Designing a minibinder against a Gemmata carboxypeptidase regulatory-like domain-containing protein

How can a helical binder complement a site that mixes exposed hydrophobic side chains, charged groups and a proline-rich loop? That was the problem posed by this carboxypeptidase regulatory-like domain-containing protein from Gemmata. All structures and outcomes here were computed, and none was verified in the laboratory.

Target sequence: MRIWLTMAAVCAALAAAGCGSKRPGEVPVYPVKGRVTFRGEPMPHAVVTFYPLGQPFAQALKCRANADPDGNYRLTTYELNDGAPEGEYGVILYVPPAPPEPHALEVPNPPDRLKGAYLDPAKSKLRYTVRPEPNTINIDLP

Starting binder, 84 residues: DPELEELQDIYKHLKKLKKKIKKPSIYAMAANYFIILGLKEALKKIEKKGPEKNPKYKKLYEKIEKLIKEHEKKQREIARTPLQ

Folding the sequences together gives this model.
Amino acid sequence: MRIWLTMAAVCAALAAAGCGSKRPGEVPVYPVKGRVTFRGEPMPHAVVTFYPLGQPFAQALKCRANADPDGNYRLTTYELNDGAPEGEYGVILYVPPAPPEPHALEVPNPPDRLKGAYLDPAKSKLRYTVRPEPNTINIDLP
Amino acid sequence: DPELEELQDIYKHLKKLKKKIKKPSIYAMAANYFIILGLKEALKKIEKKGPEKNPKYKKLYEKIEKLIKEHEKKQREIARTPLQ
């Protein structure tokens, strides 16, 4: 006597995809934009790094941006210009010199225009809050 | 066409710089961003030439667009990596 076993089709597709779906392990992010200035002067091309407080810096999820020629930036965490998770952040800054014409561009380690004042997370005193909404966070350096 | 030759040389130069960005760092973020800016500047110059009417300009435009997308992906990869 044999029992007939019916093979079920493995066509069960989960319709979990929607607009704004995130990868596993990613947390919600919220837009963050702003401008970097030093004594009222825009800091073009600044490399902006937000790091969450209350975590070891090496392990923390960083949110980063390159400022444009006018010093404006938009943070990236997972996808370009998506923002940052809500929370409290420290910020470090690296401000390179202006680039040469494209044909003369090189990959150097040019000195920071701020002379290292904000390069070390142990020394930087920049602190900002990201709220669960669109954020404008201007970084005005004295 | 000397302008086309200049734009082709810029493309080749910036493409070579891709290989020099080996380790993620704040310096790599600046350099990669400058490559993107240079490529976008070249695109704007090509757009002024009406690339749909000139096959050599259209071909270069498409190459530059592809390279920009590669560097934008690299920018996200660098941004997600710990500082050096």

Each mutant was built on the current lead, initially the starting binder, and compared with it.

The first mutant combined p.Ile10Tyr in helix 1 with p.Tyr27Arg in helix 2. Ile10 had grazed target Pro102 and His103, while Tyr27 lay against target Tyr94 and Asn109. The pair underperformed in silico and was dropped. No reliable pose emerged, though lost aromatic packing may have contributed.

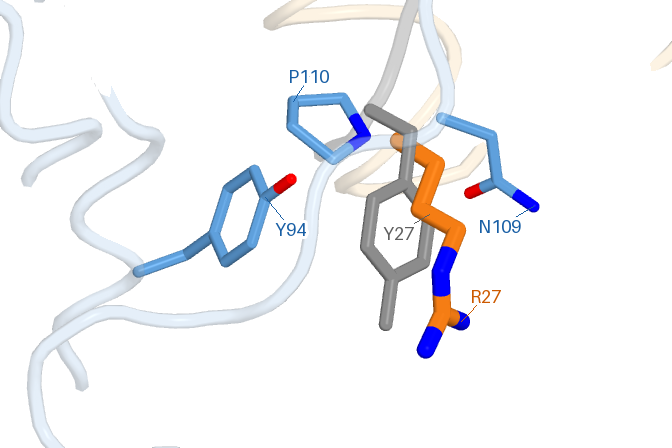
Binder p.Tyr27Arg, with the old side chain gray, the new one orange, and target Tyr94, Asn109 and Pro110 blue. Here and below, any dashes link polar atoms that lie close in one sampled model; the description keeps to bonds found in a majority of the models.

Next, p.Ile10Glu and p.Tyr27His revisited those positions alongside p.Leu14Val, whose leucine had rested on target Pro102 and Leu105. The calculation disfavored this mutant. Its placement was uncertain, and no single replacement could be blamed.

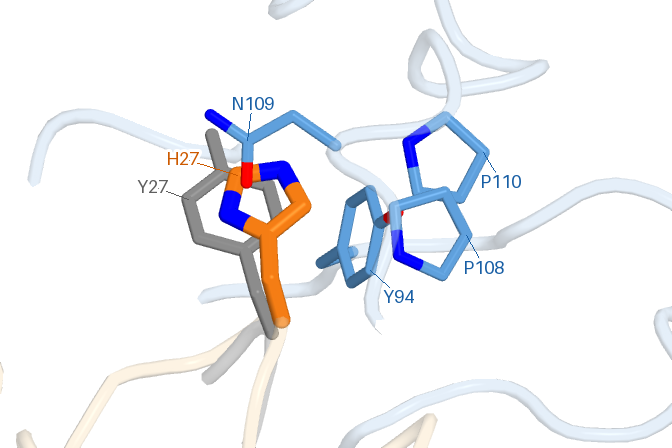
Binder p.Tyr27His near target Tyr94, Pro108 and Asn109.

Leu14 changed again in p.Leu14Ile, paired with p.Glu41Asp, where the glutamate had sat near the like charge of target Glu101. Predicted binding was essentially unchanged, so the current lead stayed. Ile14 only brushed target Pro102, and Asp41 had no steady partner. Reduced repulsion might have offset poorer packing.

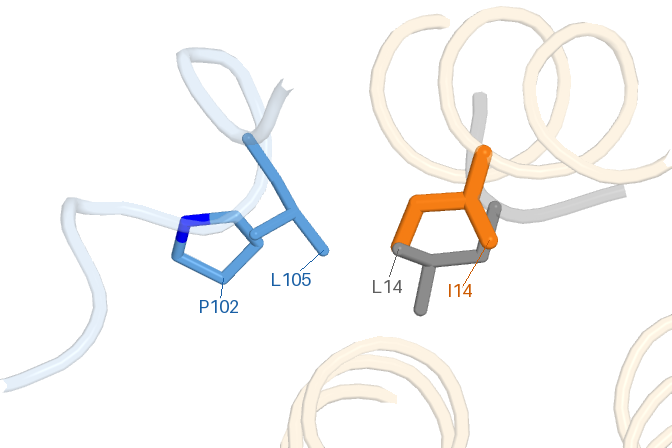
Binder p.Leu14Ile beside target Pro102 and Leu105.

Helix 2 then received p.Ala30Val, p.Tyr33Phe and p.Phe34Asp. Ala30 had touched target Pro96, Tyr33 had hydrogen-bonded to the backbone of target Ala67, and Phe34 had covered target His45, Pro96, Pro99 and Leu105. This mutant was far inferior by the score and had no dependable pose. A carboxylate in that largely nonpolar patch was a plausible cause, but was never tested alone.

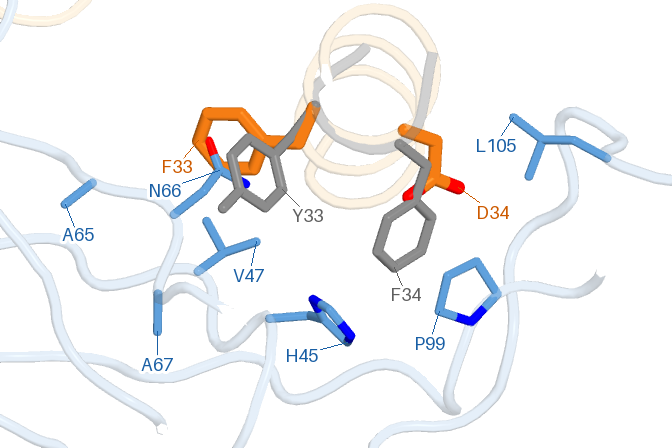
Binder p.Phe34Asp and p.Tyr33Phe, laid onto the earlier pose, with target His45, Asn66, Ala67, Pro99 and Leu105.

The replacement p.Met29Glu altered a helix 2 residue lying against target Val47 and Arg64. It was predicted to be harmless, but was not kept. Glu29 retained only the Arg64 contact, where opposite charges perhaps compensated for lost packing, although no salt bridge appeared.

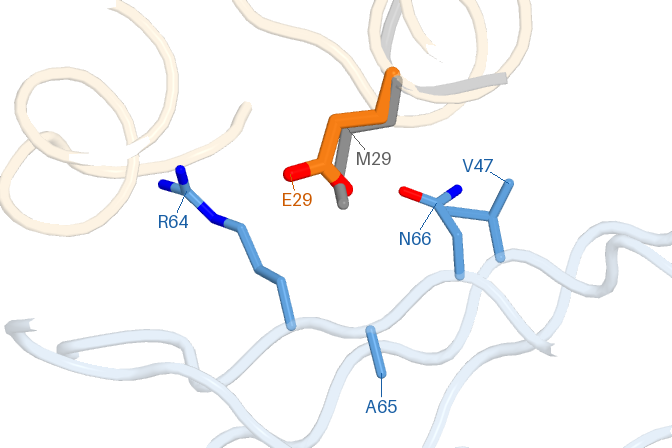
Binder p.Met29Glu with target Val47, Arg64 and Asn66.

In p.Leu17Val with p.Ile21Ala, the helix 1 leucine had contacted target Leu105 and Val107, and the loop isoleucine had met Val107. The score hardly moved, and neither was adopted. Val17 just skimmed its partners and Ala21 made no lasting contact, suggesting that full bulk here was dispensable.

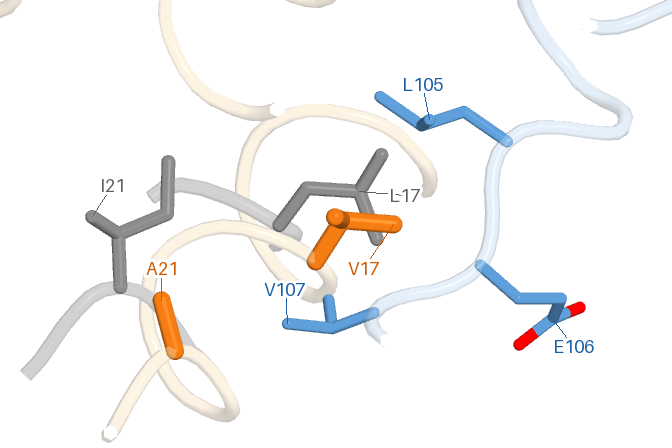
Binder p.Leu17Val and p.Ile21Ala facing target Leu105, Glu106 and Val107.

Back in helix 2, p.Ile35Glu changed a residue in only glancing contact with target Leu105. Predicted binding was greatly reduced, and the binder could not be placed reliably. So slight a contact did not explain this. The charge may have disturbed the binder's own hydrophobic packing.

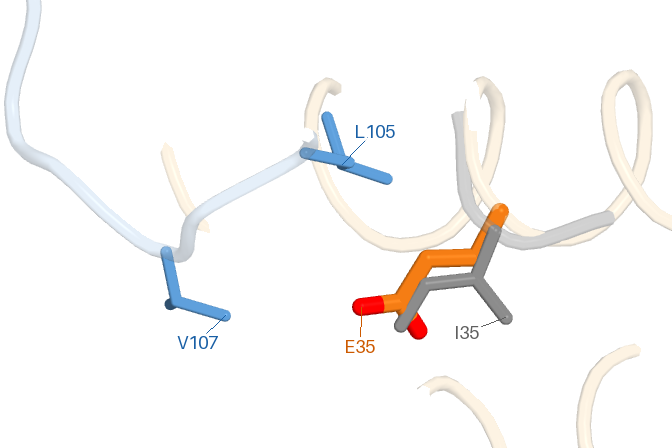
Binder p.Ile35Glu, laid onto the earlier pose, near target Leu105 and Val107.

Another mutant joined p.His13Leu and p.Lys20Trp in helix 1. His13 had hydrogen-bonded to the target backbone at His103 and Leu105, and Lys20 had formed a salt bridge with target Glu106. Together they were predicted to be harmful. No trustworthy pose resulted, but leucine's side chain cannot hydrogen-bond and tryptophan carries no charge, so either loss could have mattered.

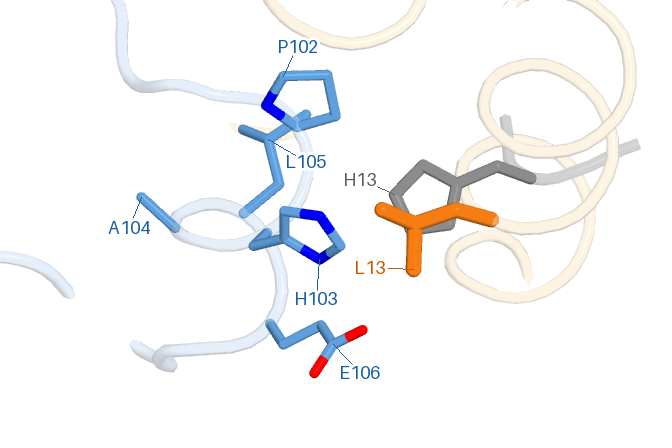
Binder p.His13Leu beside target His103, Ala104 and Leu105.

With p.Phe34Leu, the ring covering target His45, Pro96, Pro99 and Leu105 became aliphatic. The calculation rated it about level with the current lead, which remained. Leu34 kept all those partners except Pro99, implying that a smaller hydrophobe could serve.

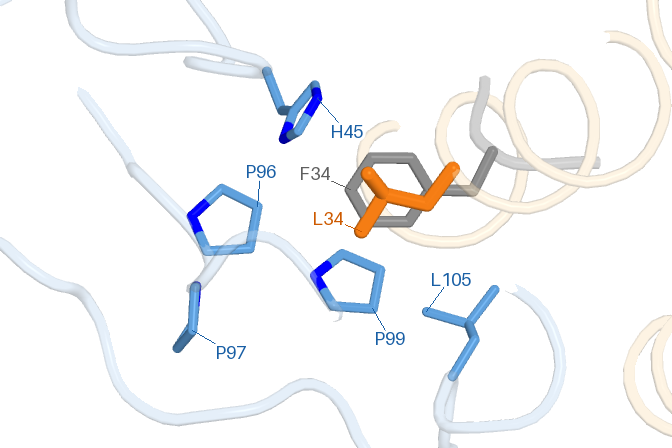
Binder p.Phe34Leu among target His45, Pro96, Pro99 and Leu105.

The replacement p.Ala31Tyr enlarged a helix 2 residue that had scarcely reached target Val107. It made no real difference in silico and was set aside. Tyr31 packed against target Leu105, Val107 and Pro108, but binder Leu14, Leu17 and Lys20 lost contacts on that loop, possibly cancelling the gain.

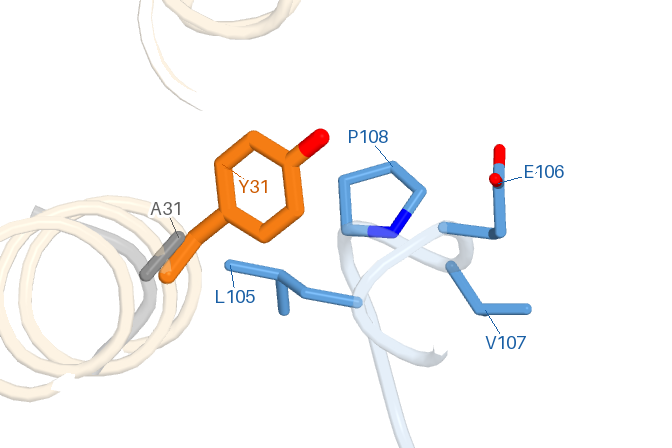
Binder p.Ala31Tyr with target Leu105, Val107 and Pro108.

Then p.Leu14Tyr put a ring where leucine had met target Pro102 and Leu105. Predicted binding stayed about the same, and leucine was retained. Tyr14 touched the same residues, so the extra size apparently added little.

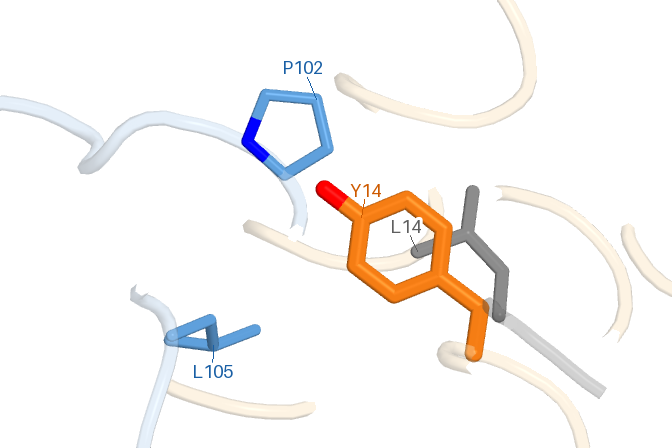
Binder p.Leu14Tyr next to target Pro102 and Leu105.

In p.Ala31Asn, the alanine at the edge of target Val107 gave way to an amide side chain. This mutant was superior by the score and became the current lead. Asn31 packed against Val107 and hydrogen-bonded to the backbone of target Pro108. That bond, which neither alanine nor tyrosine had made, probably explained the gain.

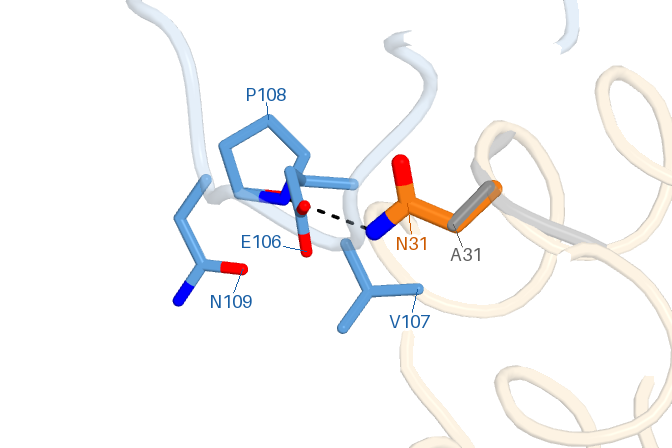
Binder p.Ala31Asn with target Val107, Pro108 and Asn109.

The next mutant carried p.His13Tyr, p.Leu17Asn and p.Leu37Tyr. His13 had bonded to the target loop's backbone, Leu17 had lain along target Leu105, Glu106 and Val107, and Leu37 in helix 2 had grazed target His45. The calculation strongly disfavored the set. Without a credible pose, a disrupted fit between helix 1 and the loop was only a guess.

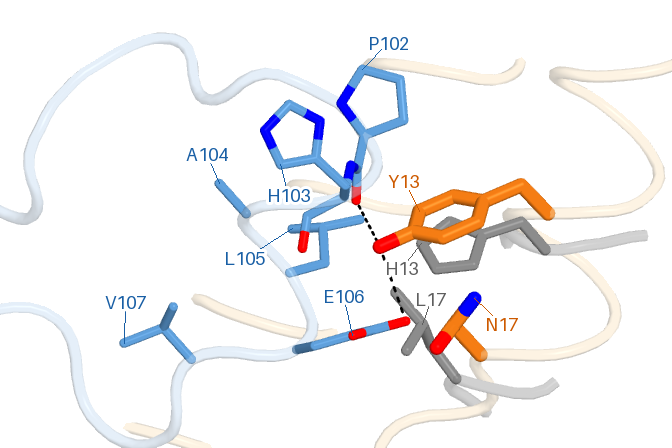
Binder p.His13Tyr and p.Leu17Asn along target Pro102 to Val107.

The replacement p.Ala30Ser added a hydroxyl where alanine now touched target Tyr94 and Pro96. It was predicted to be helpful and was carried forward. Ser30 packed against Tyr94 with no new hydrogen bond to the target, so the contacts left the gain unexplained.

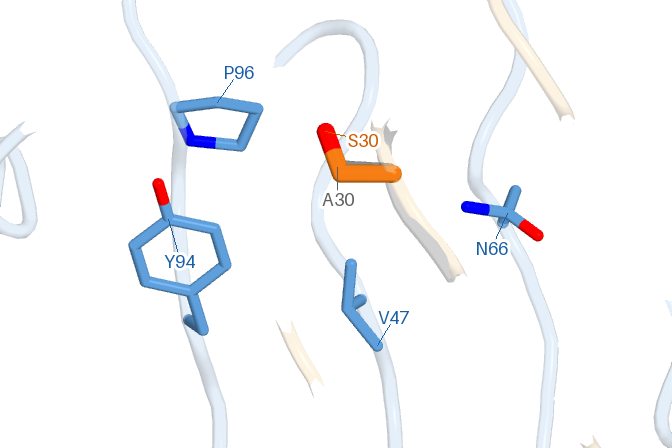
Binder p.Ala30Ser amid target Val47, Asn66, Tyr94 and Pro96.

Helix 2 next took p.Ile26Leu, p.Met29Phe and p.Lys40Glu. Ile26 had contacted target Val47 and Tyr94, Met29 had spanned target Val47 and Arg64 to Asn66, and Lys40 had lacked a stable partner. The mutant outperformed the current lead in silico and replaced it. Leu26 kept Tyr94, Phe29 kept methionine's packing partners, and Glu40 reached target Arg2. The backbone of binder Thr81 also bonded to target Arg64. A more rigid ring or better charge matching may have helped, but neither was isolated.

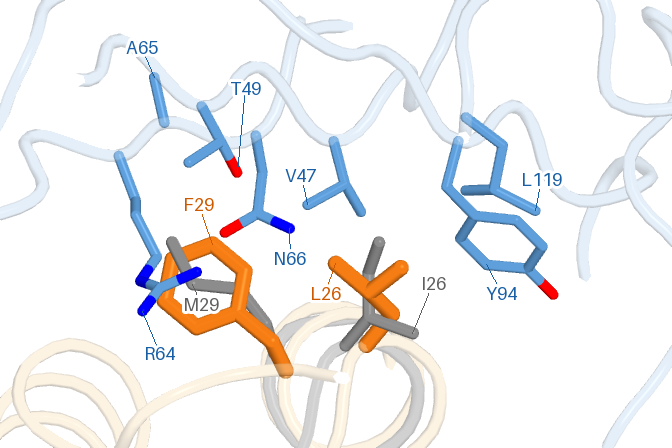
Binder p.Met29Phe and p.Ile26Leu with target Val47, Arg64, Asn66 and Tyr94.

The replacement p.Ser30Lys came with p.Leu83Asp. Ser30 by then only lightly touched target Val47, Asn66, Tyr94 and Pro96, while Leu83 in the binder's tail leaned on target Arg64. Predicted binding was improved, and both were kept. Lys30 lay across target Val47 and Pro96 and hydrogen-bonded to the Pro108 backbone, while Asp83 formed a salt bridge with Arg64. Binder Asn31 also gained a bond to target Asn109. Lysine's long stem and polar tip, the new ion pair, or both could have been responsible.

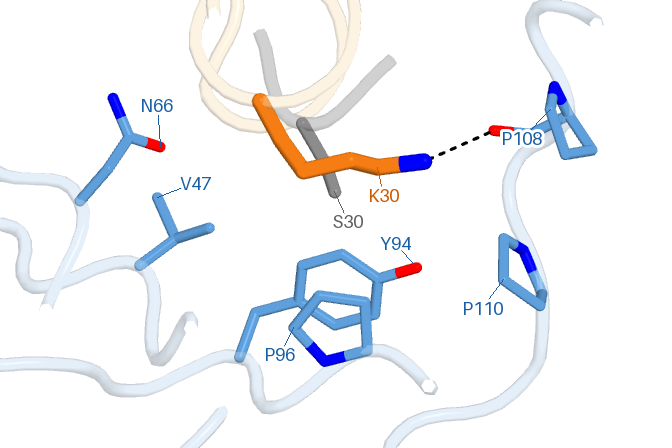
Binder p.Ser30Lys with target Val47, Pro96 and Pro108.

That mutant was the best overall, far superior to the start by the score and with a confidently modelled interface. Relative to the start, it carried p.Ile26Leu, p.Met29Phe, p.Ala30Lys, p.Ala31Asn, p.Lys40Glu and p.Leu83Asp.

Final binder: DPELEELQDIYKHLKKLKKKIKKPSLYAFKNNYFIILGLEEALKKIEKKGPEKNPKYKKLYEKIEKLIKEHEKKQREIARTPDQ

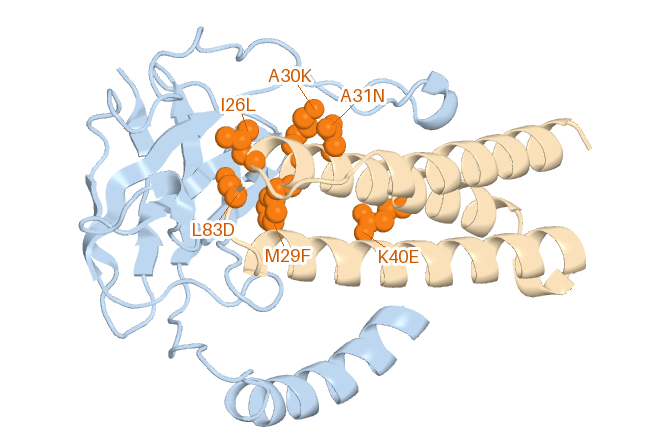
The final complex, with the target pale blue, the binder pale orange and side chains that differ from the start as orange spheres.

Overall, the predictions favored a binder that combined hydrophobic packing with hydrogen bonds to the backbone of the target's proline-rich loop. The clearest case was Asn31 reaching target Pro108, joined in the final model by Lys30 at the same residue and His13 at target Leu105. Around these sat a hydrophobe at binder position 34, either Phe or Leu, Leu26 and Tyr27 against target Tyr94, and Phe29 over the target's Arg64 to Asn66 strand. Complementary charges completed the interface, with Asp83 facing target Arg64, and Arg76 and Arg80 facing target Glu79.

Binder positions 14, 17 and 21 tolerated some changes in size. The calculations argued most directly against an acid at position 35. They also disfavored an acid at 34 and the loss of His13 or Tyr27, though only in mutants that carried other replacements too.